# Nanobody variants against ribosomal protein S3AE

The target is ribosomal protein S3AE from Pseudomonadota.

Target sequence: MLQALSFPIRKECPPGACTCNRELLLADPQADLRVLRLTREEEKRLIERIERVCSYAELLHVCERIQAQLGLTLKIAPGSNEVRTVRGLIIELEDRPGLCRKIRQSVPAAVRRCMDRHPEIVYAILDQHDLFRTG

Starting nanobody: QVQLVESGGALVQPGGSLRLSCAASGFTISDDVMSWYRQAPGKEREWVAAINLFIFSTSYEDSVKGRFTISRDDARNTVYLQMNSLKPEDTAVYYCARHSKKDLTSPDYWGQGTQVTVSS

Predicted complex (target, then binder):
Amino acid sequence: MLQALSFPIRKECPPGACTCNRELLLADPQADLRVLRLTREEEKRLIERIERVCSYAELLHVCERIQAQLGLTLKIAPGSNEVRTVRGLIIELEDRPGLCRKIRQSVPAAVRRCMDRHPEIVYAILDQHDLFRTG
Amino acid sequence: QVQLVESGGALVQPGGSLRLSCAASGFTISDDVMSWYRQAPGKEREWVAAINLFIFSTSYEDSVKGRFTISRDDARNTVYLQMNSLKPEDTAVYYCARHSKKDLTSPDYWGQGTQVTVSS
Repeated sequence: MLQALSFPIRKECPPGACTCNRELLLADPQADLRVLRLTREEEKRLIERIERVCSYAELLHVCERIQAQLGLTLKIAPGSNEVRTVRGLIIELEDRPGLCRKIRQSVPAAVRRCMDRHPEIVYAILDQHDLFRTG
Repeated sequence: QVQLVESGGALVQPGGSLRLSCAASGFTISDDVMSWYRQAPGKEREWVAAINLFIFSTSYEDSVKGRFTISRDDARNTVYLQMNSLKPEDTAVYYCARHSKKDLTSPDYWGQGTQVTVSS
């Protein structure tokens, strides 16, 4: 155990073809191990937490907590076209060593499901972008 | 100022139960990661259990799974450790800790500790 090991980290990747390169993080004494905190149960809970989001303010809070707890940026931004629905948004979880592809795909999918239930979140994001563009 | 105050440590017989409390002040425990650690005489401090209040998940060191339960009471701003089926090997000073908001990999605040002794 090469870092501050005051709490558990994920011991193995989920079954299947995960190629997250966690070994590189475990070999580096200076690595940020926050991304390895997500056990399989915590992955499920994170998805559930995202899907319960019901407002733009809450979504921003969740993004901040993902950054703080995992060291990852969840990017949510308008795309290059004028599609004003969830399909027109860029929603991406930063790809880093230690982050399994399954969760990298599942987190954006959960955000999109949240936005399908709460379209006002999409409008809030687009309105923030429009306000920033006003000269 | 951030403070963590543990209580509830006692002398109990093997097979007994205890509930430890960690009262937090100077911050609200919502959305933080809180943990319990323990240190037996002559040993290094070791992690026991954690609760992630952001995603409402709990985790436990293998030797305590099924016997210990970490929980919270937001109204009292308090984290608990329910310890059942206690064994002499559980004898230690138990510490409550809050993990760094920035880095979550290590605690940034510790309580004073509370002594748990399991013997006949």

All structures and binding outcomes here are computed predictions, and none has been measured in an assay.

## 1. Candidate V33Y

Against the starting baseline, V33Y in CDR1 (numbered sequentially along the chain) is predicted to make a better binder. Valine only grazes target R37 and Q69, whereas tyrosine lies against R37 and hydrogen-bonds to it. Binder K101 also gains a backbone hydrogen bond to target R65. A polar group probably suits the neighboring arginine, and Y33 joins the baseline.

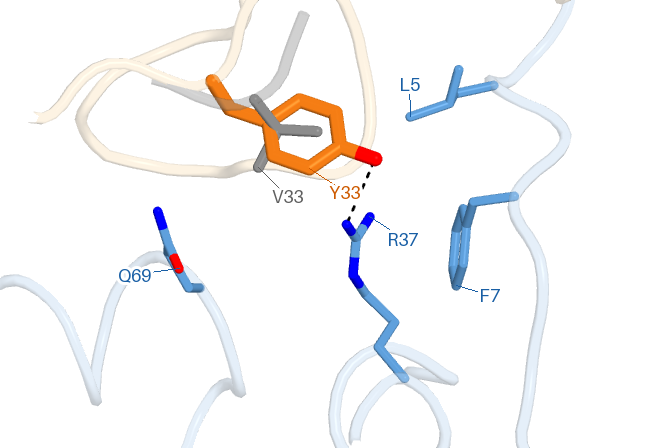
V33Y near target L5, F7, R37 and Q69, with the old side chain gray, the new one orange and target residues blue. These views use one predicted model apiece and draw its polar contacts as dashes; some don't hold up in repeat predictions, and the text doesn't count them.

## 2. Candidate S57K/D103S

Between S57K/D103S and the baseline, the predicted advantage goes heavily to the baseline. In CDR2, S57 hydrogen-bonds to target E42, while D103 in CDR3 brushes target R34 and A68. Lysine might seem a natural partner for glutamate, but the candidate cannot be placed reliably on the target, and neither mutation can be blamed alone. Both are dropped.

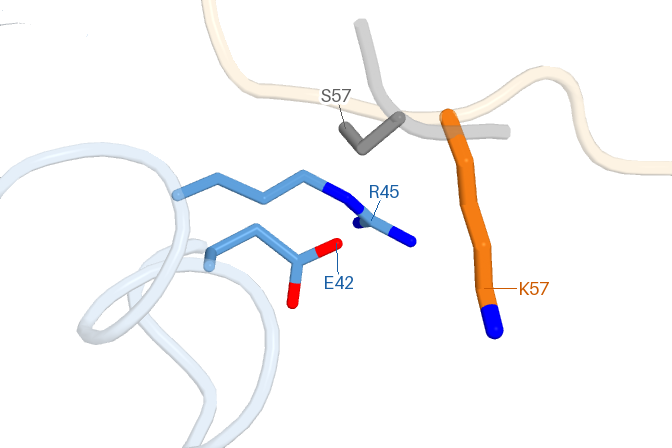
S57K beside target E42 and R45.

## 3. Candidate F56D/K101G

Compared with the baseline, F56D/K101G gives stronger predicted binding. CDR2 position 56 keeps its backbone hydrogen bond to target R45. In CDR3, position 101 loses its bond to target R65, and the glycine merely skims R34 and R37.

Elsewhere, binder D31, W47 and K102 gain contact with target R65, F7 and D32, respectively, while binder L104 leaves target Q69. Both mutations make the binder more negative, which may suit this arginine-rich site. They are carried forward together, their separate effects unknown.

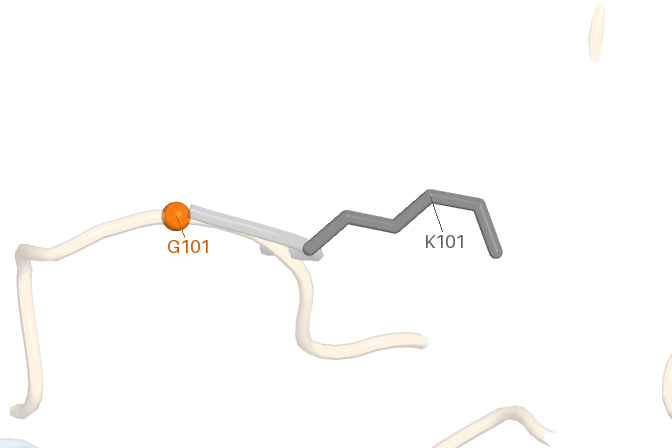
K101G, with the old binder laid onto the new pose.

## 4. Candidate Y33N

With Y33N, the binder is expected to grip the target about as well as the baseline does. Tyrosine here rests against target F7 and R37. Asparagine trades that packing for a hydrogen bond to R37, and framework residue W47 loses contact with target F7. The ring therefore seems replaceable by a neutral polar group, but Y33 stays.

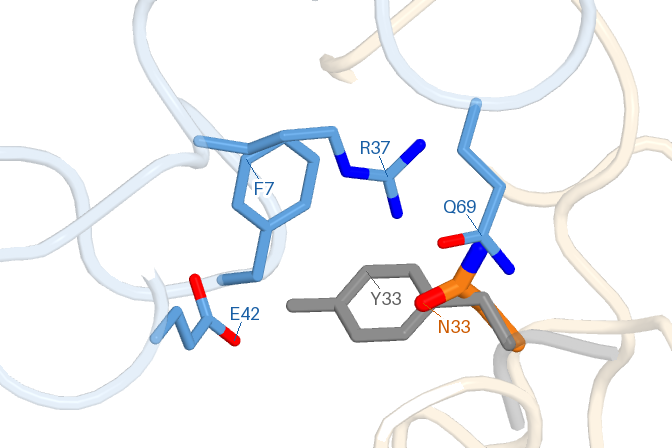
Y33N with target F7, R37, E42 and Q69.

## 5. Candidate S57N

Introducing S57N raises the binder's predicted affinity. In this baseline, serine simply lies against target E42. Asparagine hydrogen-bonds to that glutamate and also reaches R45, a turn further along the target helix, while binder N52 gains its own bond to E42. The longer amide seems to support a small polar network, and N57 is kept.

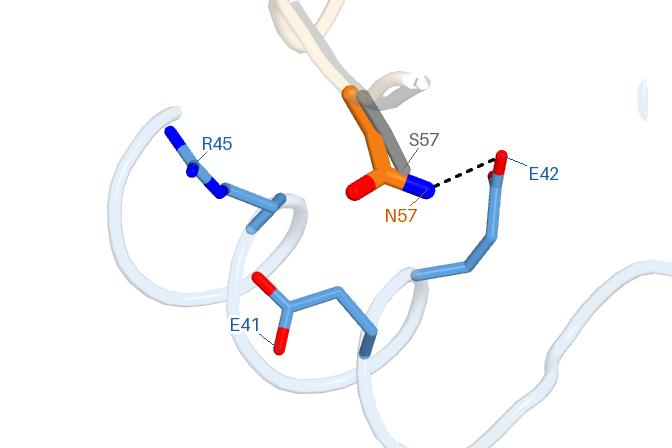
S57N beside target E41, E42 and R45.

## 6. Candidate Y33E

Built into the baseline, Y33E loosens modelled binding. Glutamate replaces the ring's contact with target F7 by a salt bridge to target R37, and the binder shifts position. Binder D31 gains a salt bridge to target R49, and binder F54 meets target L46 and I66. However, framework Y37 and W47 lose their respective contacts with target S6 and F7. Losing hold of that loop may outweigh the new charge pairs, and Y33 remains.

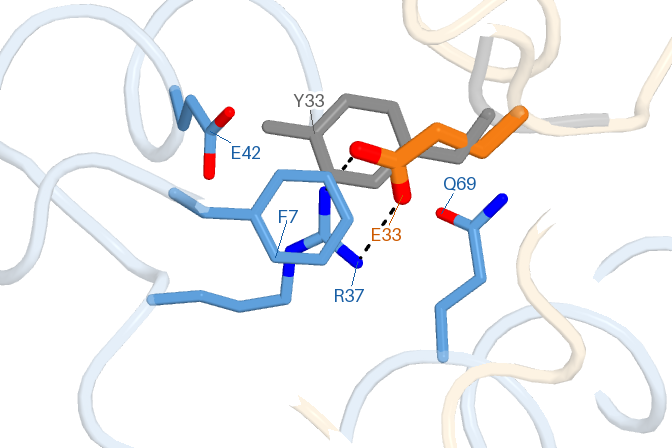
Y33E with target F7, R37, E42 and Q69.

## 7. Candidate I55W

Against the baseline, I55W is predicted to leave binding essentially unchanged. This CDR2 isoleucine nestles among target E42, R45, L46 and R49. Tryptophan retains those contacts, reaches Q69 and L70, and hydrogen-bonds to E42, while binder F54 exchanges target Q69 for H61. There is apparently room for a larger hydrophobic group, but the extra contact brings no clear benefit, so I55 stays.

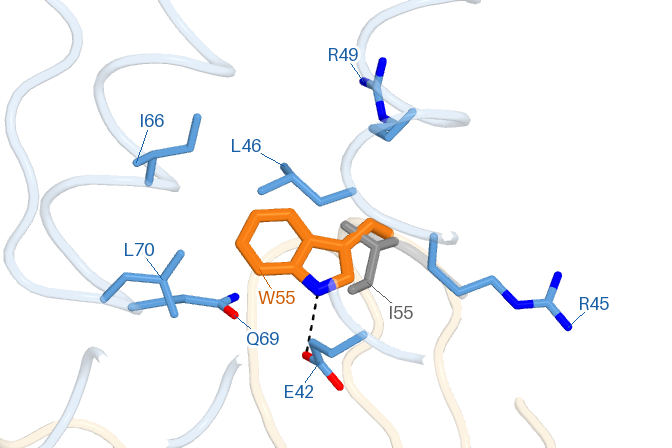
I55W among target E42, R45, L46, R49, I66, Q69 and L70.

## 8. Candidate I55R

Setting I55R against the baseline gives the baseline a large advantage in computed binding. No trustworthy arrangement of the complex emerges, so only the old contacts offer a clue. Arginine would bring positive charge close to target R45 and R49, where isoleucine offers nonpolar surface to target L46. Repulsion is a plausible cause, and the mutation is discarded.

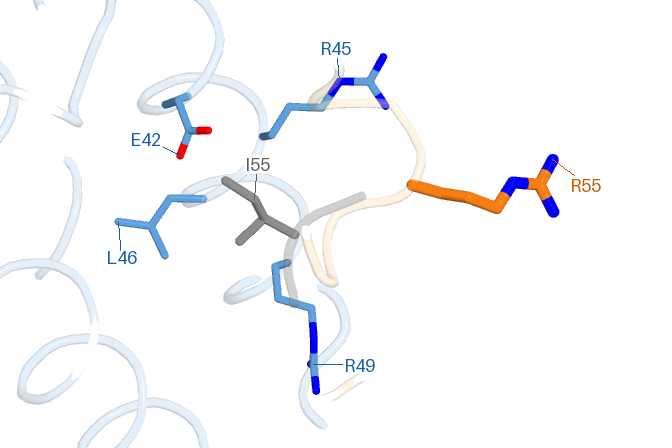
I55R laid onto the earlier design's pose, with target E42, R45, L46 and R49.

## 9. Candidate S100V

Relative to the baseline, S100V is predicted to bind more strongly. The CDR3 serine has no consistent target partner, and valine only just reaches target A68, while binder D31 loses its packing against target R65. These contacts do not explain the improvement. An effect on loop shape is possible, and V100 enters the baseline.

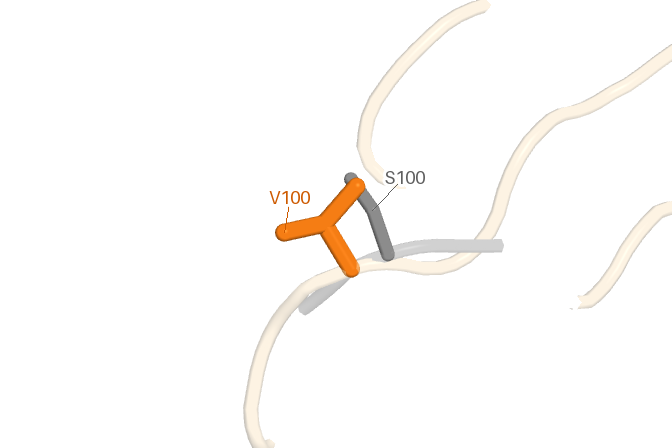
A close view of S100V in the binder.

## 10. Candidate N52H

With N52H, the binder's predicted grip is far worse. Like the CDR2 asparagine, histidine hydrogen-bonds to target E42 and Q69, and it also presses against both. Binder D31 regains packing with target R65, but binder F54, S59 and K102 lose contact with target Q69, P8 and R34, respectively. The bulkier ring may preserve local bonds at the expense of the wider fit. N52 is retained.

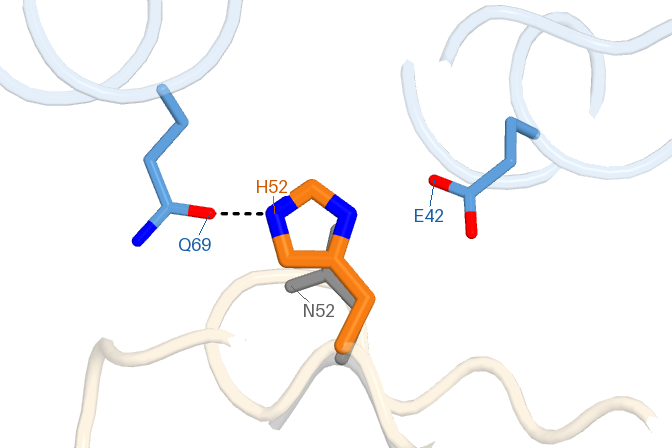
N52H with target E42 and Q69.

## 11. Candidate N57S/S106I

Introducing N57S/S106I lowers the expected affinity. Serine at 57 still touches target E42 but loses the hydrogen bond to it and the contact with target R45. Binder N52 loses its bond to E42 as well. CDR3 position 106 has no lasting target contact before or after. Undoing candidate 5 is the likely cause, although S106I is not tested alone, and neither mutation is kept.

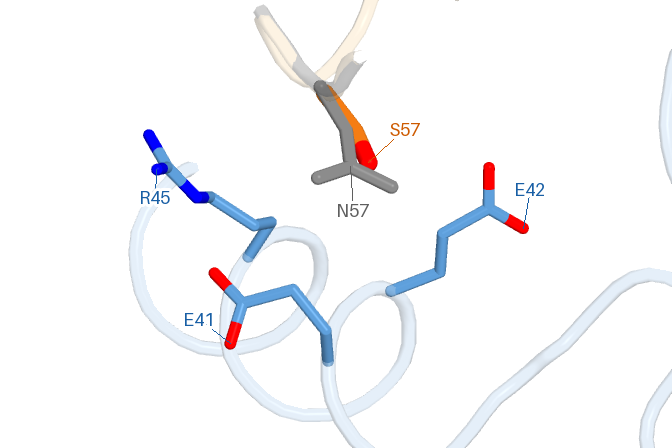
N57S beside target E41, E42 and R45.

## 12. Candidate D32W/H99K

Engineered into the baseline, D32W/H99K greatly loosens predicted binding. CDR1 position 32 remains at the fringe of target R65 and Q69. In CDR3, histidine's glancing contact with target R37 gives way to lysine lying against target F7. The contacts do not account for so large a loss. Added bulk or a more positive net charge could contribute, and the pair is dropped.

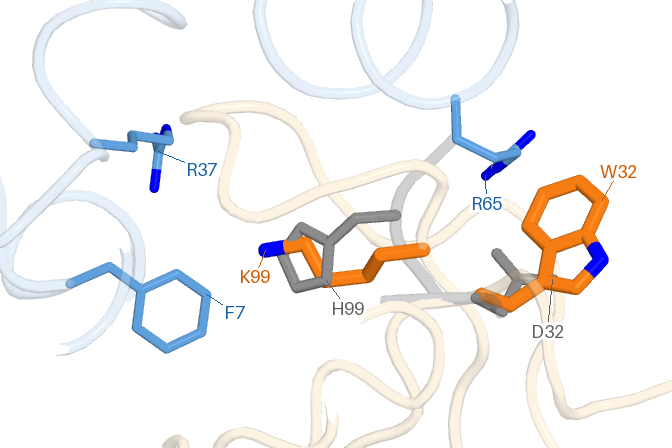
D32W and H99K with target F7, R37 and R65.

## 13. Candidate D32S

Against the baseline, D32S is predicted to give a comparable binder. Aspartate grazes target R65 and Q69, serine grazes only Q69, and binder D31 picks up packing against R65. The negative charge at 32 appears dispensable, so its removal alone is unlikely to explain candidate 12. The baseline keeps D32.

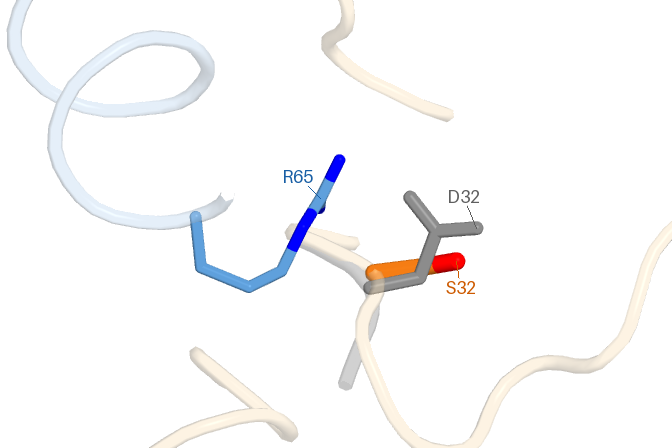
D32S near target R65.

## 14. Candidate D31Y

Between D31Y and the baseline, predicted binding favors the baseline. The CDR1 aspartate touches target H61 and hydrogen-bonds to it. Tyrosine keeps the contact, along with a backbone bond to target R65, but loses the bond to H61. It adds packing against R65 and a backbone bond to target Q69, while target F7 exchanges binder L104 for A50. These gains apparently cannot replace the carboxylate's interaction with histidine, and D31 stays.

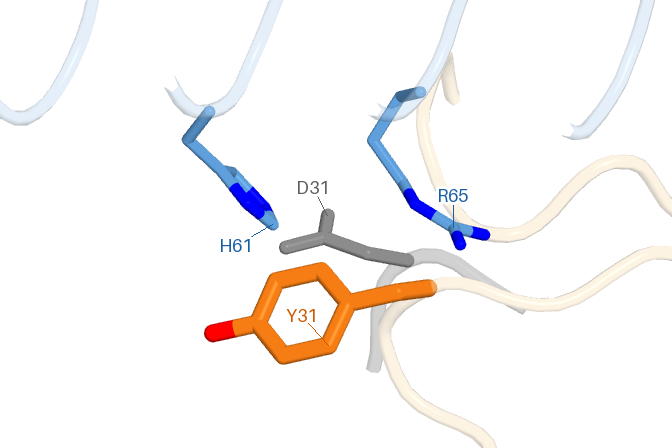
D31Y beside target H61 and R65.

## 15. Candidate N52Y/G101Y

Compared with the baseline, N52Y/G101Y is predicted to bind far more weakly. Binder N52 bridges target E42 and Q69, and binder G101 lightly touches target R34. With two tyrosines, the candidate has no dependable placement. Crowding at 52 would agree with the N52H result, but G101Y could also contribute. Neither is adopted.

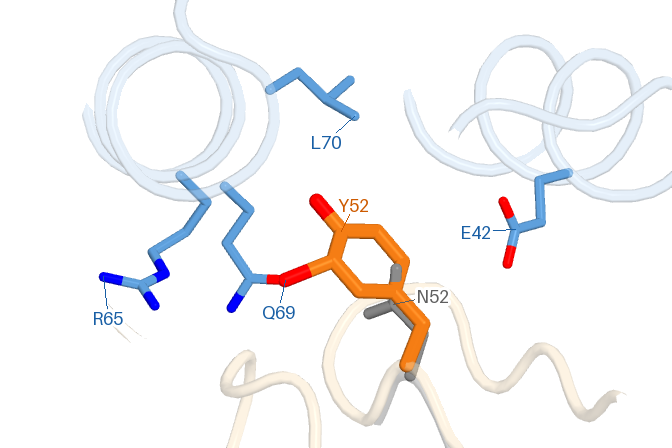
N52Y with target E42, R65, Q69 and L70.

## The final design and what the target favors

The best design is candidate 9, which carries V33Y/F56D/S57N/S100V/K101G and is predicted to bind far better than the start.

Final nanobody: QVQLVESGGALVQPGGSLRLSCAASGFTISDDYMSWYRQAPGKEREWVAAINLFIDNTSYEDSVKGRFTISRDDARNTVYLQMNSLKPEDTAVYYCARHVGKDLTSPDYWGQGTQVTVSS

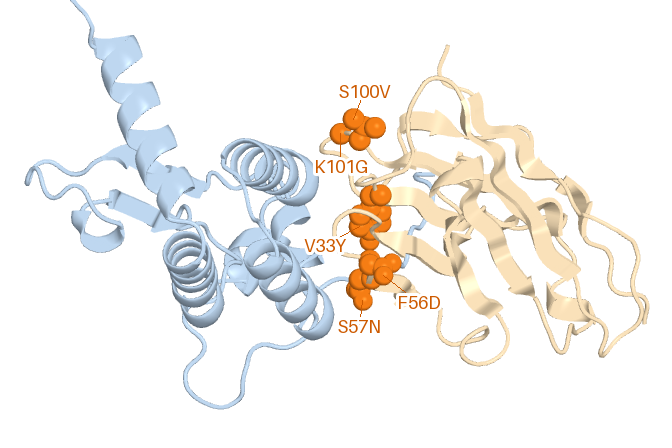
The final complex, with the target pale blue, the binder pale orange and side chains that differ from the start as orange spheres.

The predictions favor a CDR2 that combines hydrophobic packing with neutral amides. Binder F54 covers target R49, V62, R65 and Q69, while binder I55 sits against the helix around target L46, where tryptophan also fits. Asparagine is preferred at both 52 and 57, where it hydrogen-bonds to target E42, with N52 also linking to target Q69.

In CDR1, they favor aspartate at 31 facing target H61, and a neutral polar residue, tyrosine or asparagine, at 33 near target R37. Binder W47, S59 and L104 hold the target's S6 to P8 loop, and binder K102 and L104 meet target R34, although no candidate varies these positions. Valine at 100 is favored for unclear reasons, and D56 and G101 are supported only as a pair.

The predictions argue against arginine at 55, a ring at 52, glutamate at 33 and tyrosine at 31, as well as the pairs S57K/D103S and D32W/H99K. Every candidate that introduces lysine or arginine fares far worse, which suggests caution with added positive charge near this arginine-rich surface.